Designing a minibinder against a CggR-type DNA-binding domain

How can a small protein grip a surface where charged side chains, which are costly to take out of water, lie beside oily and aromatic ones? That is the problem posed by this site on a CggR N-terminal DNA binding domain-containing protein from Euryarchaeota. Every structure and outcome here is computed, and none rests on a binding measurement.

The target, possibly one domain of the full protein: MIEKVRSEIELMQRHIEVLRTVVAHQPIGIMKLSELLDLPFHRIRYSLRVLEQMGYIRASSSGAVATEQAQDLLANLNTELEAMEKLLESMKQE

The starting binder, 92 residues long: GLSPEEIEEALELAAAALAKEEEEVDDEDDEEGESIEEFVADLRQLARAYRAGTIDLTELISWFGSEEDLERFVAIAREYAREHGLADDDDD

This is the structural model for those sequences.
Amino acid sequence: MIEKVRSEIELMQRHIEVLRTVVAHQPIGIMKLSELLDLPFHRIRYSLRVLEQMGYIRASSSGAVATEQAQDLLANLNTELEAMEKLLESMKQE
Amino acid sequence: GLSPEEIEEALELAAAALAKEEEEVDDEDDEEGESIEEFVADLRQLARAYRAGTIDLTELISWFGSEEDLERFVAIAREYAREHGLADDDDD
């Protein structure tokens, strides 16, 4: 249970980091993403696939570009993360 | 530039090198779909689509970002394949 949730949070962290990098550097491909984030190609490729499937990026002739849905996600992200932090704090005993 | 044959060969070499590395790690299917096996399949499919003419060079380049980045990938793929004993120079 806890190990799986931790893995999901770590994966989400990577997807968000990839997405922010796309927003900042778009259009961008796997070579530059791998270099900027110091991640292997297969992890970058997987994150791009997930982000594309969710509608946060799309392909272009010069690499990945972010969509309006990505802007909406990132604009609301801090609020969602704060809600999650409160849930996690409530689990601590003492 | 790189010829179509060099690009196709580099994609296949990268796929083969990564497949060999995955075999050594003995990784089971990952529920997250993050496995090297999925990337290997993607590279092989990309090579086949390019060879079949289903995608053109511009579409292939967009995967990597630019023609310069594609050339860099080709160089990395060749070195990676050599490290895994797959880049046979044929010394004829």
């Amino acid at each position: 249970m806890i190990e799986k949730v931790r893995s999901e949070i770590e994966l989400m962290q990577r997807h968000i980091e990839v997405l922010r990098t796309v927003v900042a550097h778009q259009p961008i491909g796997i070579m530059k993403l791998s270099e900027l984030l110091d991640l292997p190609f297969h992890r970058i490729r997987y994150s791009l696939r997930v982000l594309e499937q969710m509608g946060y990026i799309r392909a272009s002739s010069s690499g990945a570009v972010a969509t309006e849905q990505a802007q909406d996600l990132l604009a609301n992200l801090n609020t969602e993360l704060e809600a999650m932090e409160k849930l996690l704090e409530s689990m601590k005993q003492e | 530039g790189l010829s179509p044959e060099e690009i196709e060969e580099a994609l296949e070499l990268a796929a083969a090198a990564l497949a060999k590395e995955e075999e050594e790690v003995d990784d089971e299917d990952d529920e997250e779909g993050e496995s090297i096996e999925e990337f290997v399949a993607d590279l092989r499919q990309l090579a086949r689509a390019y060879r079949a003419g289903t995608i053109d060079l511009t579409e292939l380049i967009s995967w990597f970002g630019s023609e310069e980045d594609l050339e860099r990938f080709v160089a990395i793929a060749r070195e990676y394949a050599r490290e895994h004993g797959l880049a046979d120079d044929d010394d004829d």

The binder presents helices 2, 3 and 4 to the target. Substitutions are always in the binder, and each variant is made from and compared with the best design so far, the incumbent.

1. What does D69M do to helix 4, where the binder's Asp69 lies against the target's Met31? The substitution is computed to be unfavorable, and the model cannot place the variant reliably. Pairing methionines sounds reasonable, but the target's Lys32 is nearby, so an acid may suit this spot better.

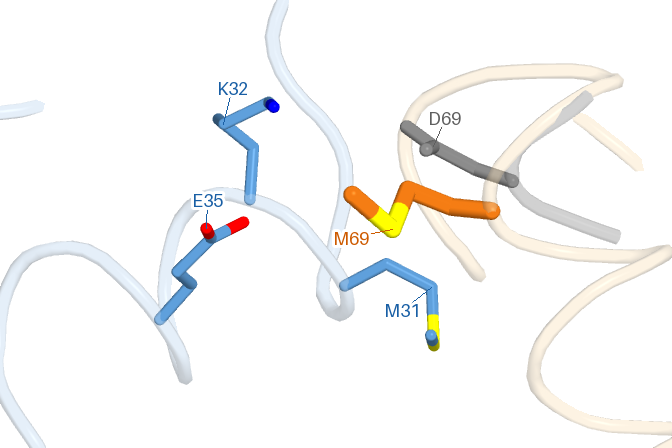
D69M near the target's Met31, Lys32 and Glu35, with the variant laid onto the earlier pose, the old side chain gray, the new one orange and target residues blue. Dashes in these pictures mark polar contacts in a single prediction; some don't hold up in repeat predictions, and the text doesn't count them.

2. What follows from E31L/I36M, given that Glu31 forms a salt bridge with the target's Lys4 and Ile36 rests on its His42? The modelled interaction is essentially unchanged, and the incumbent stays. Leu31 meets the target's Leu11, Met36 keeps His42, and the binder's Thr58 reaches the target's Ser61. New packing may offset the lost ion pair.

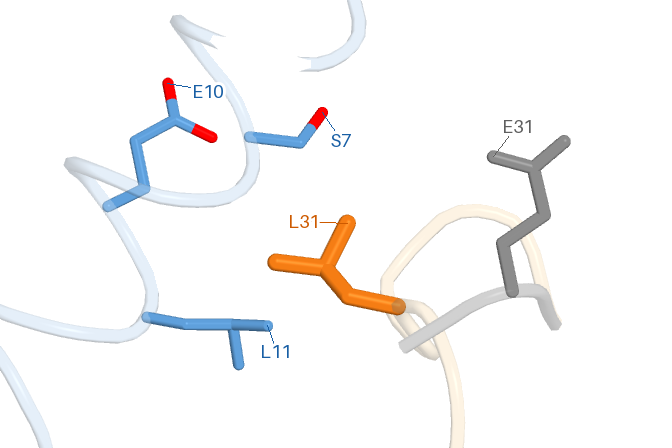
E31L beside the target's Ser7, Glu10 and Leu11, with the old binder laid onto the new pose.

3. How does F73L fare, replacing a ring that touches the target's Met31 and Phe41? This variant is less likely to bind, by the model, and has no dependable docked position. Leucine is also hydrophobic, so the size or flat face of phenylalanine probably matters here.

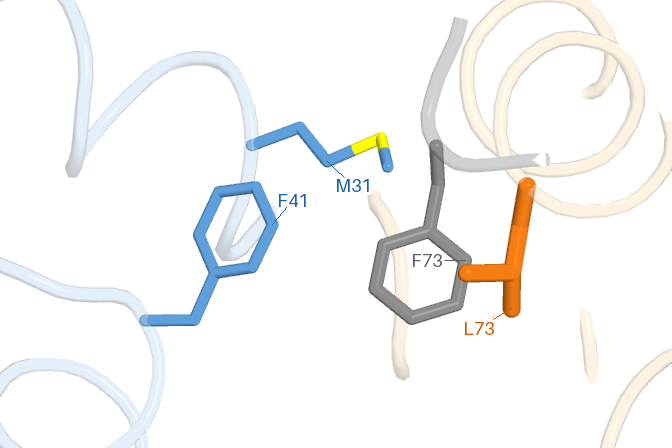
F73L with the target's Met31 and Phe41.

4. What happens when E38D shortens the binder's Glu38, which lies along the target's Arg49 and pairs with its charge? The computed effect is neutral, so Glu38 stays. Asp38 makes no lasting contact, which suggests that this salt bridge is dispensable here, perhaps because the binder's Asp42 also pairs with Arg49 in the incumbent.

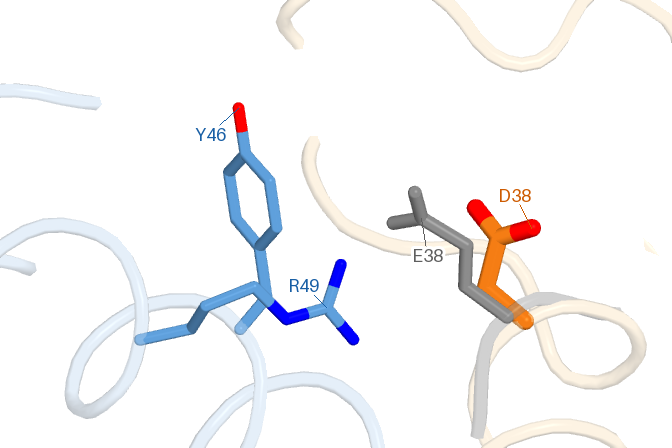
E38D with the target's Tyr46 and Arg49.

5. What about F39H, at a binder ring nestled among the target's Phe41, His42 and Arg45? The modelled interaction gets weaker, and no trustworthy arrangement emerges. Histidine is aromatic but smaller and more polar, and burying its nitrogens here may cost more than the site repays.

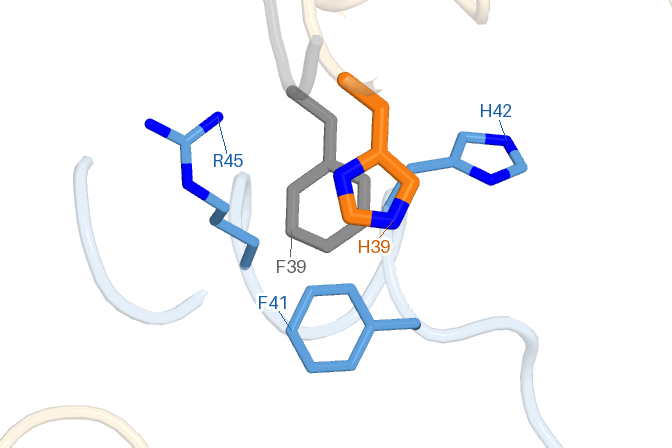
F39H among the target's Phe41, His42 and Arg45.

6. What comes of A10G/I61N, when neither Ala10 in helix 1 nor Ile61 in helix 3 keeps contact with the target? The pair is computed to be strongly favorable and becomes the incumbent. Gly10 remains out of contact, Asn61 grazes the target's loop at Ser61, Ser62 and Gly63, and the binder's Asp69 now meets the target's Lys32. An amide may suit that polar loop, but such light contacts hardly explain so large a gain, and neither substitution is tested alone.

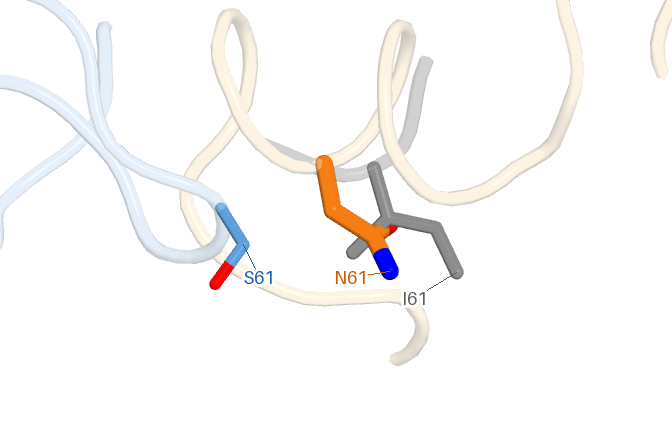
I61N beside the target's Ser61.

7. How does the model respond to E32D, now that the binder's Glu32 has no stable partner on the target? It finds no appreciable difference, and Glu32 is retained. Asp32 only brushes the target's Tyr46, and the binder's Ile76 adds contact with the target's Met31. Neither acid seems well engaged in this setting.

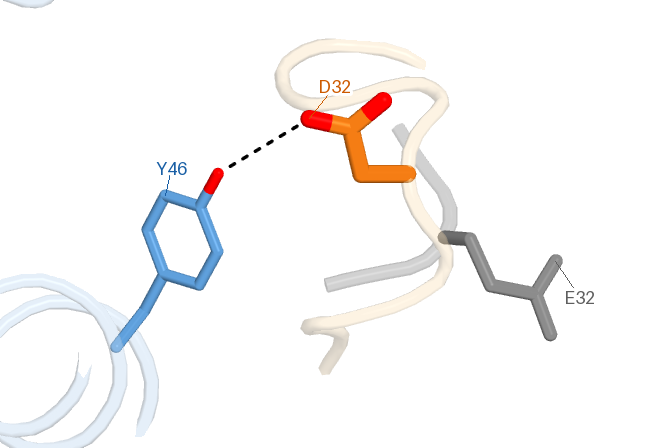
E32D near the target's Tyr46.

8. Where does I36K/S62T/Y80R lead, with Ile36 against the target's His42, Ser62 skimming the target's loop around Ser60, and Tyr80 out of contact? By the model the variant is more likely to bind, and it takes over as incumbent. Lys36 still rests on His42, Thr62 settles against Ser60, and Arg80 lightly touches the target's Phe41. The binder's Ile76 gains the target's Met31, while Trp63 loses packing with the target's Ile30, and Phe73 with Met31. Threonine's extra methyl group may improve the fit, but the credit belongs to the set.

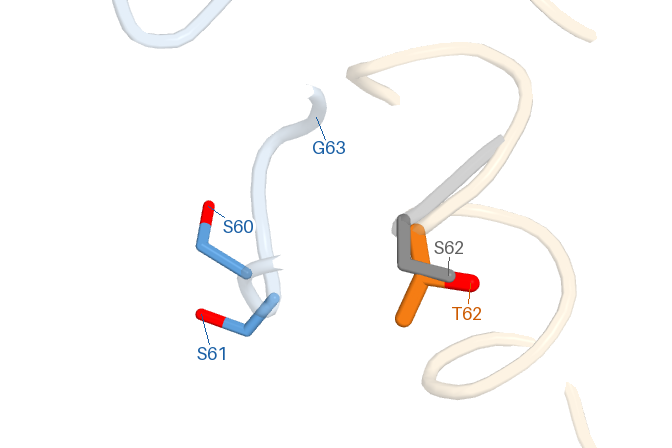
S62T with the target's Ser60, Ser61 and Gly63.

9. What is the effect of I76M, where the binder's Ile76 touches the target's Met31 and Phe41? The modelled interaction holds level, and Ile76 remains. Met76 keeps both partners, and the contacts of Trp63 with Ile30 and Phe73 with Met31 return. Either hydrophobic shape apparently serves.

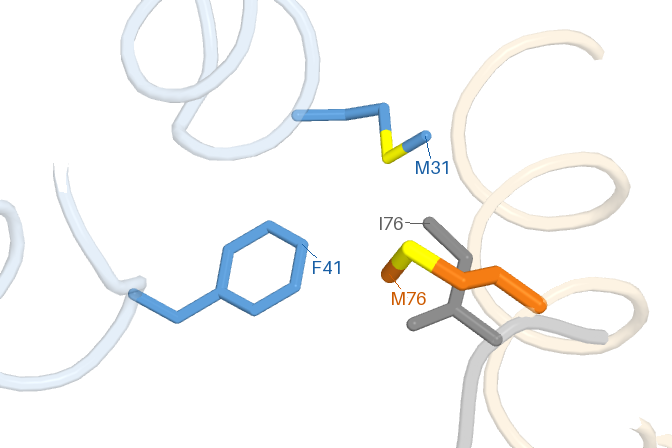
I76M with the target's Met31 and Phe41.

10. What does E32F/F64M bring, when Glu32 now forms a salt bridge with the target's Arg43 and Phe64 leans on its Ile30? The modelled interaction gets much weaker. Phe32 lies against the target's Ser7 and Leu11, with a backbone hydrogen bond to its Tyr46. Met64 keeps Ile30, but the binder's Ile76 loses the target's Phe41. The new packing seems not to repay the lost ion pair and rearranged hydrophobic patch, though either substitution could be responsible.

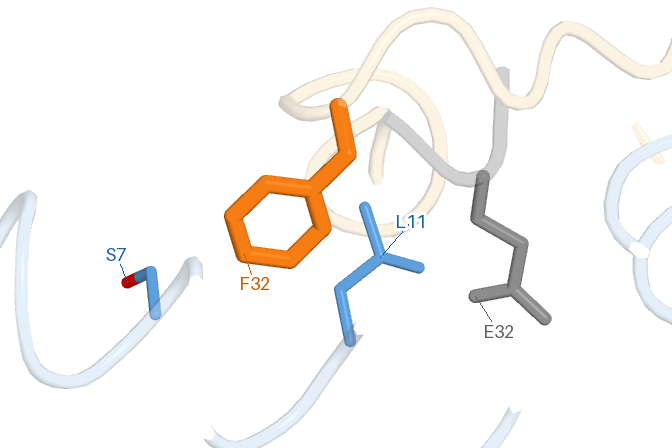
E32F by the target's Ser7 and Leu11, with the old binder laid onto the new pose.

11. And what of E32D in this incumbent, where Glu32 pairs with the target's Arg43? This time it is computed to be favorable, and it is carried forward. Asp32 keeps the salt bridge and adds a hydrogen bond to the target's His42. The shorter acid probably positions its carboxylate to serve both. Since it made no difference in variant 7, its value appears to depend on the substitutions adopted in between.

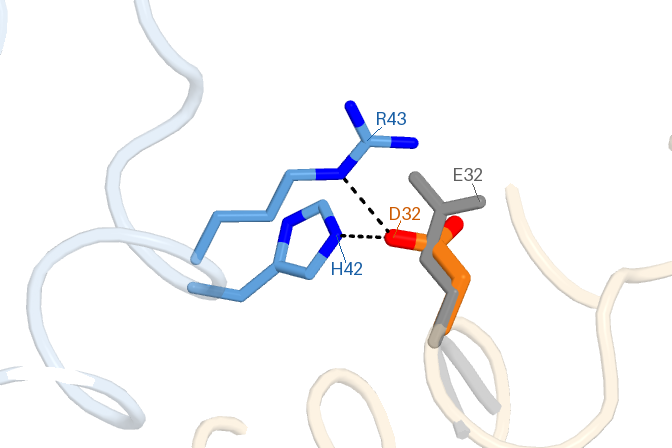
E32D with the target's His42 and Arg43.

12. How does D32Y/F39L/G65S turn out? Asp32 holds the target's His42 and Arg43, Phe39 sits among its Ile30, Phe41, His42 and Arg45, and the binder's loop residue Gly65 grazes the target's Gly29 and Ser61 to Gly63. The variant is far less likely to bind, by the model, which cannot settle on a placement. Losing the acid, losing the ring or crowding the loop could each contribute.

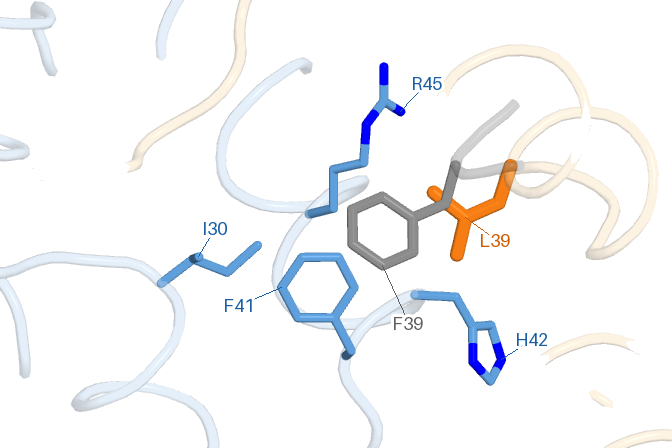
F39L among the target's Ile30, Phe41, His42 and Arg45.

13. What results from K36H/R72M, where Lys36 lies on the target's His42, and Arg72 both touches its Met31 and pairs with its Glu35? The combination is computed to be strongly unfavorable, with no reliable docking. Methionine cannot form the Glu35 salt bridge, and a rigid histidine may fit poorly against His42, but the effects cannot be separated.

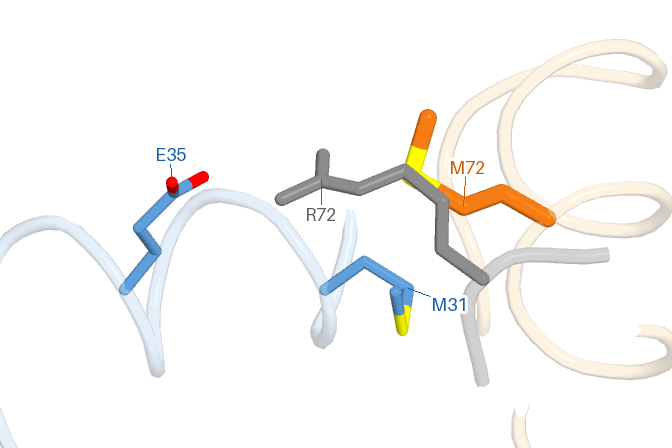
R72M with the target's Met31 and Glu35.

14. What changes with S35Q, which lengthens a binder serine resting against the target's Tyr46? The modelled interaction gets stronger, giving a new incumbent. Gln35 keeps Tyr46 and hydrogen-bonds to the target's Arg14, while the binder's Glu38 regains packing with Arg49. Glutamine is probably long enough to lie along the ring and still offer its amide oxygen to the arginine.

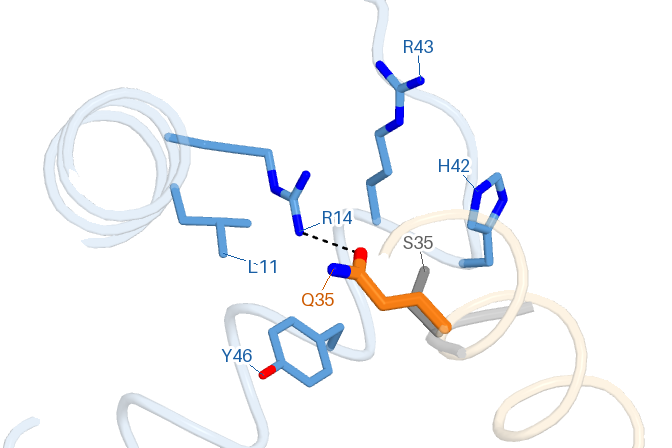
S35Q amid the target's Leu11, Arg14, His42, Arg43 and Tyr46.

15. How is D32N/K36Q/E38D received, given that Asp32 engages the target's His42 and Arg43, Lys36 touches His42, and Glu38 pairs with its Arg49? The computed change is unfavorable, and the incumbent stands. Asn32 hydrogen-bonds to His42 and Arg43 but cannot make a salt bridge, and Gln36 still touches His42. Asp38 keeps the Arg49 ion pair with less packing. Lost charge at position 32 is a plausible cause, though it is not isolated.

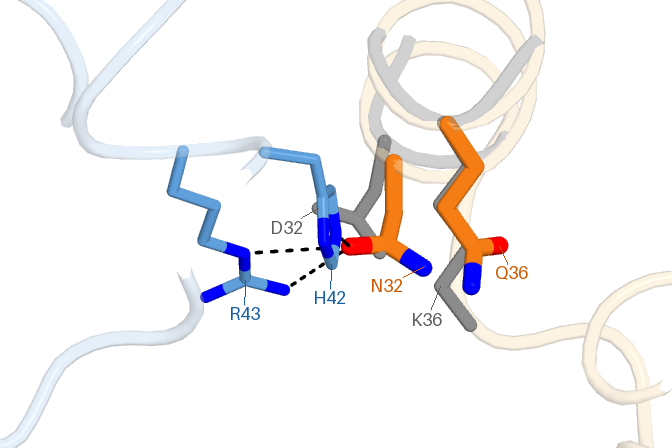
D32N and K36Q with the target's His42 and Arg43.

16. What does H84V do at a helix 4 position with no sustained target contact? The variant is about as likely to bind, by the model, so His84 stays. Val84 is equally uninvolved, which probably explains the indifference.

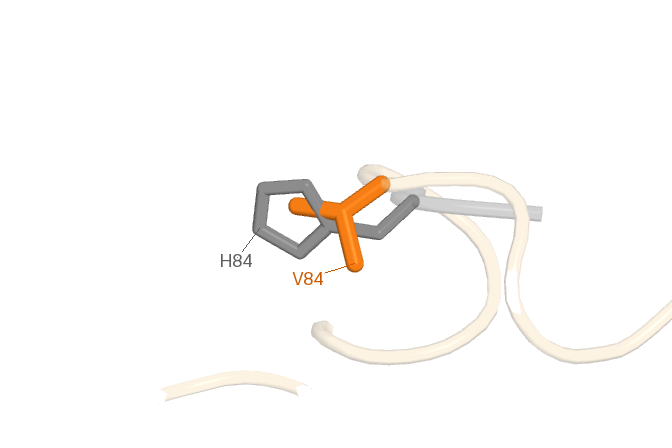
H84V, with no target residue close enough to be drawn.

The best design overall is variant 14, carrying A10G/E32D/S35Q/I36K/I61N/S62T/Y80R. It is predicted to be far more likely to bind than the start, and its interface is modelled with confidence.

Its sequence: GLSPEEIEEGLELAAAALAKEEEEVDDEDDEDGEQKEEFVADLRQLARAYRAGTIDLTELNTWFGSEEDLERFVAIARERAREHGLADDDDD

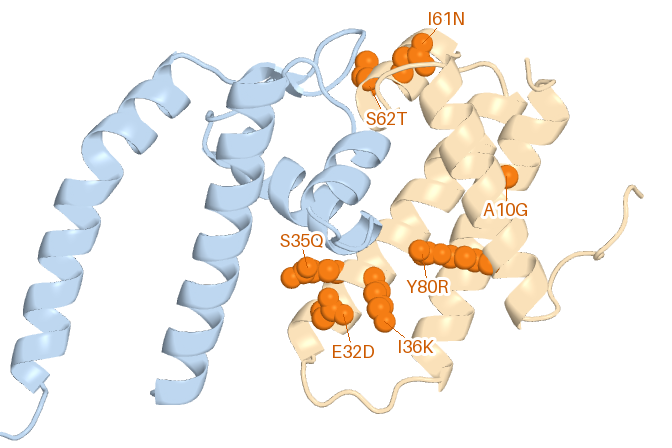
The final complex, with the target pale blue, the binder pale orange and side chains that differ from the start as orange spheres.

So what does this target want? The predictions favor a hydrophobic center. The binder's Phe39 fits among the target's Ile30, Phe41, His42 and Arg45, while Trp63 and Phe64 adjoin Ile30, and Phe73 and Ile76 meet Phe41. Phenylalanine is preferred at 39 and 73, whereas 76 accepts isoleucine or methionine.

Around that center they favor matched polar groups: aspartate at binder position 32 for the target's His42 and Arg43, glutamine at 35 for Arg14 and Tyr46, aspartate at 69 for Lys32, and arginine at 72 for Glu35. The binder's Glu31 pairs with Lys4, and Glu38 and Asp42 with Arg49, though 31 and 38 seem more forgiving. Gly10, Lys36, Asn61, Thr62 and Arg80 are supported only as members of their groups.

The predictions argue against smaller or more polar replacements for the central rings, and against methionine at 69. Variants that remove the charge at 32 or 72 also fare worse, although always alongside other substitutions.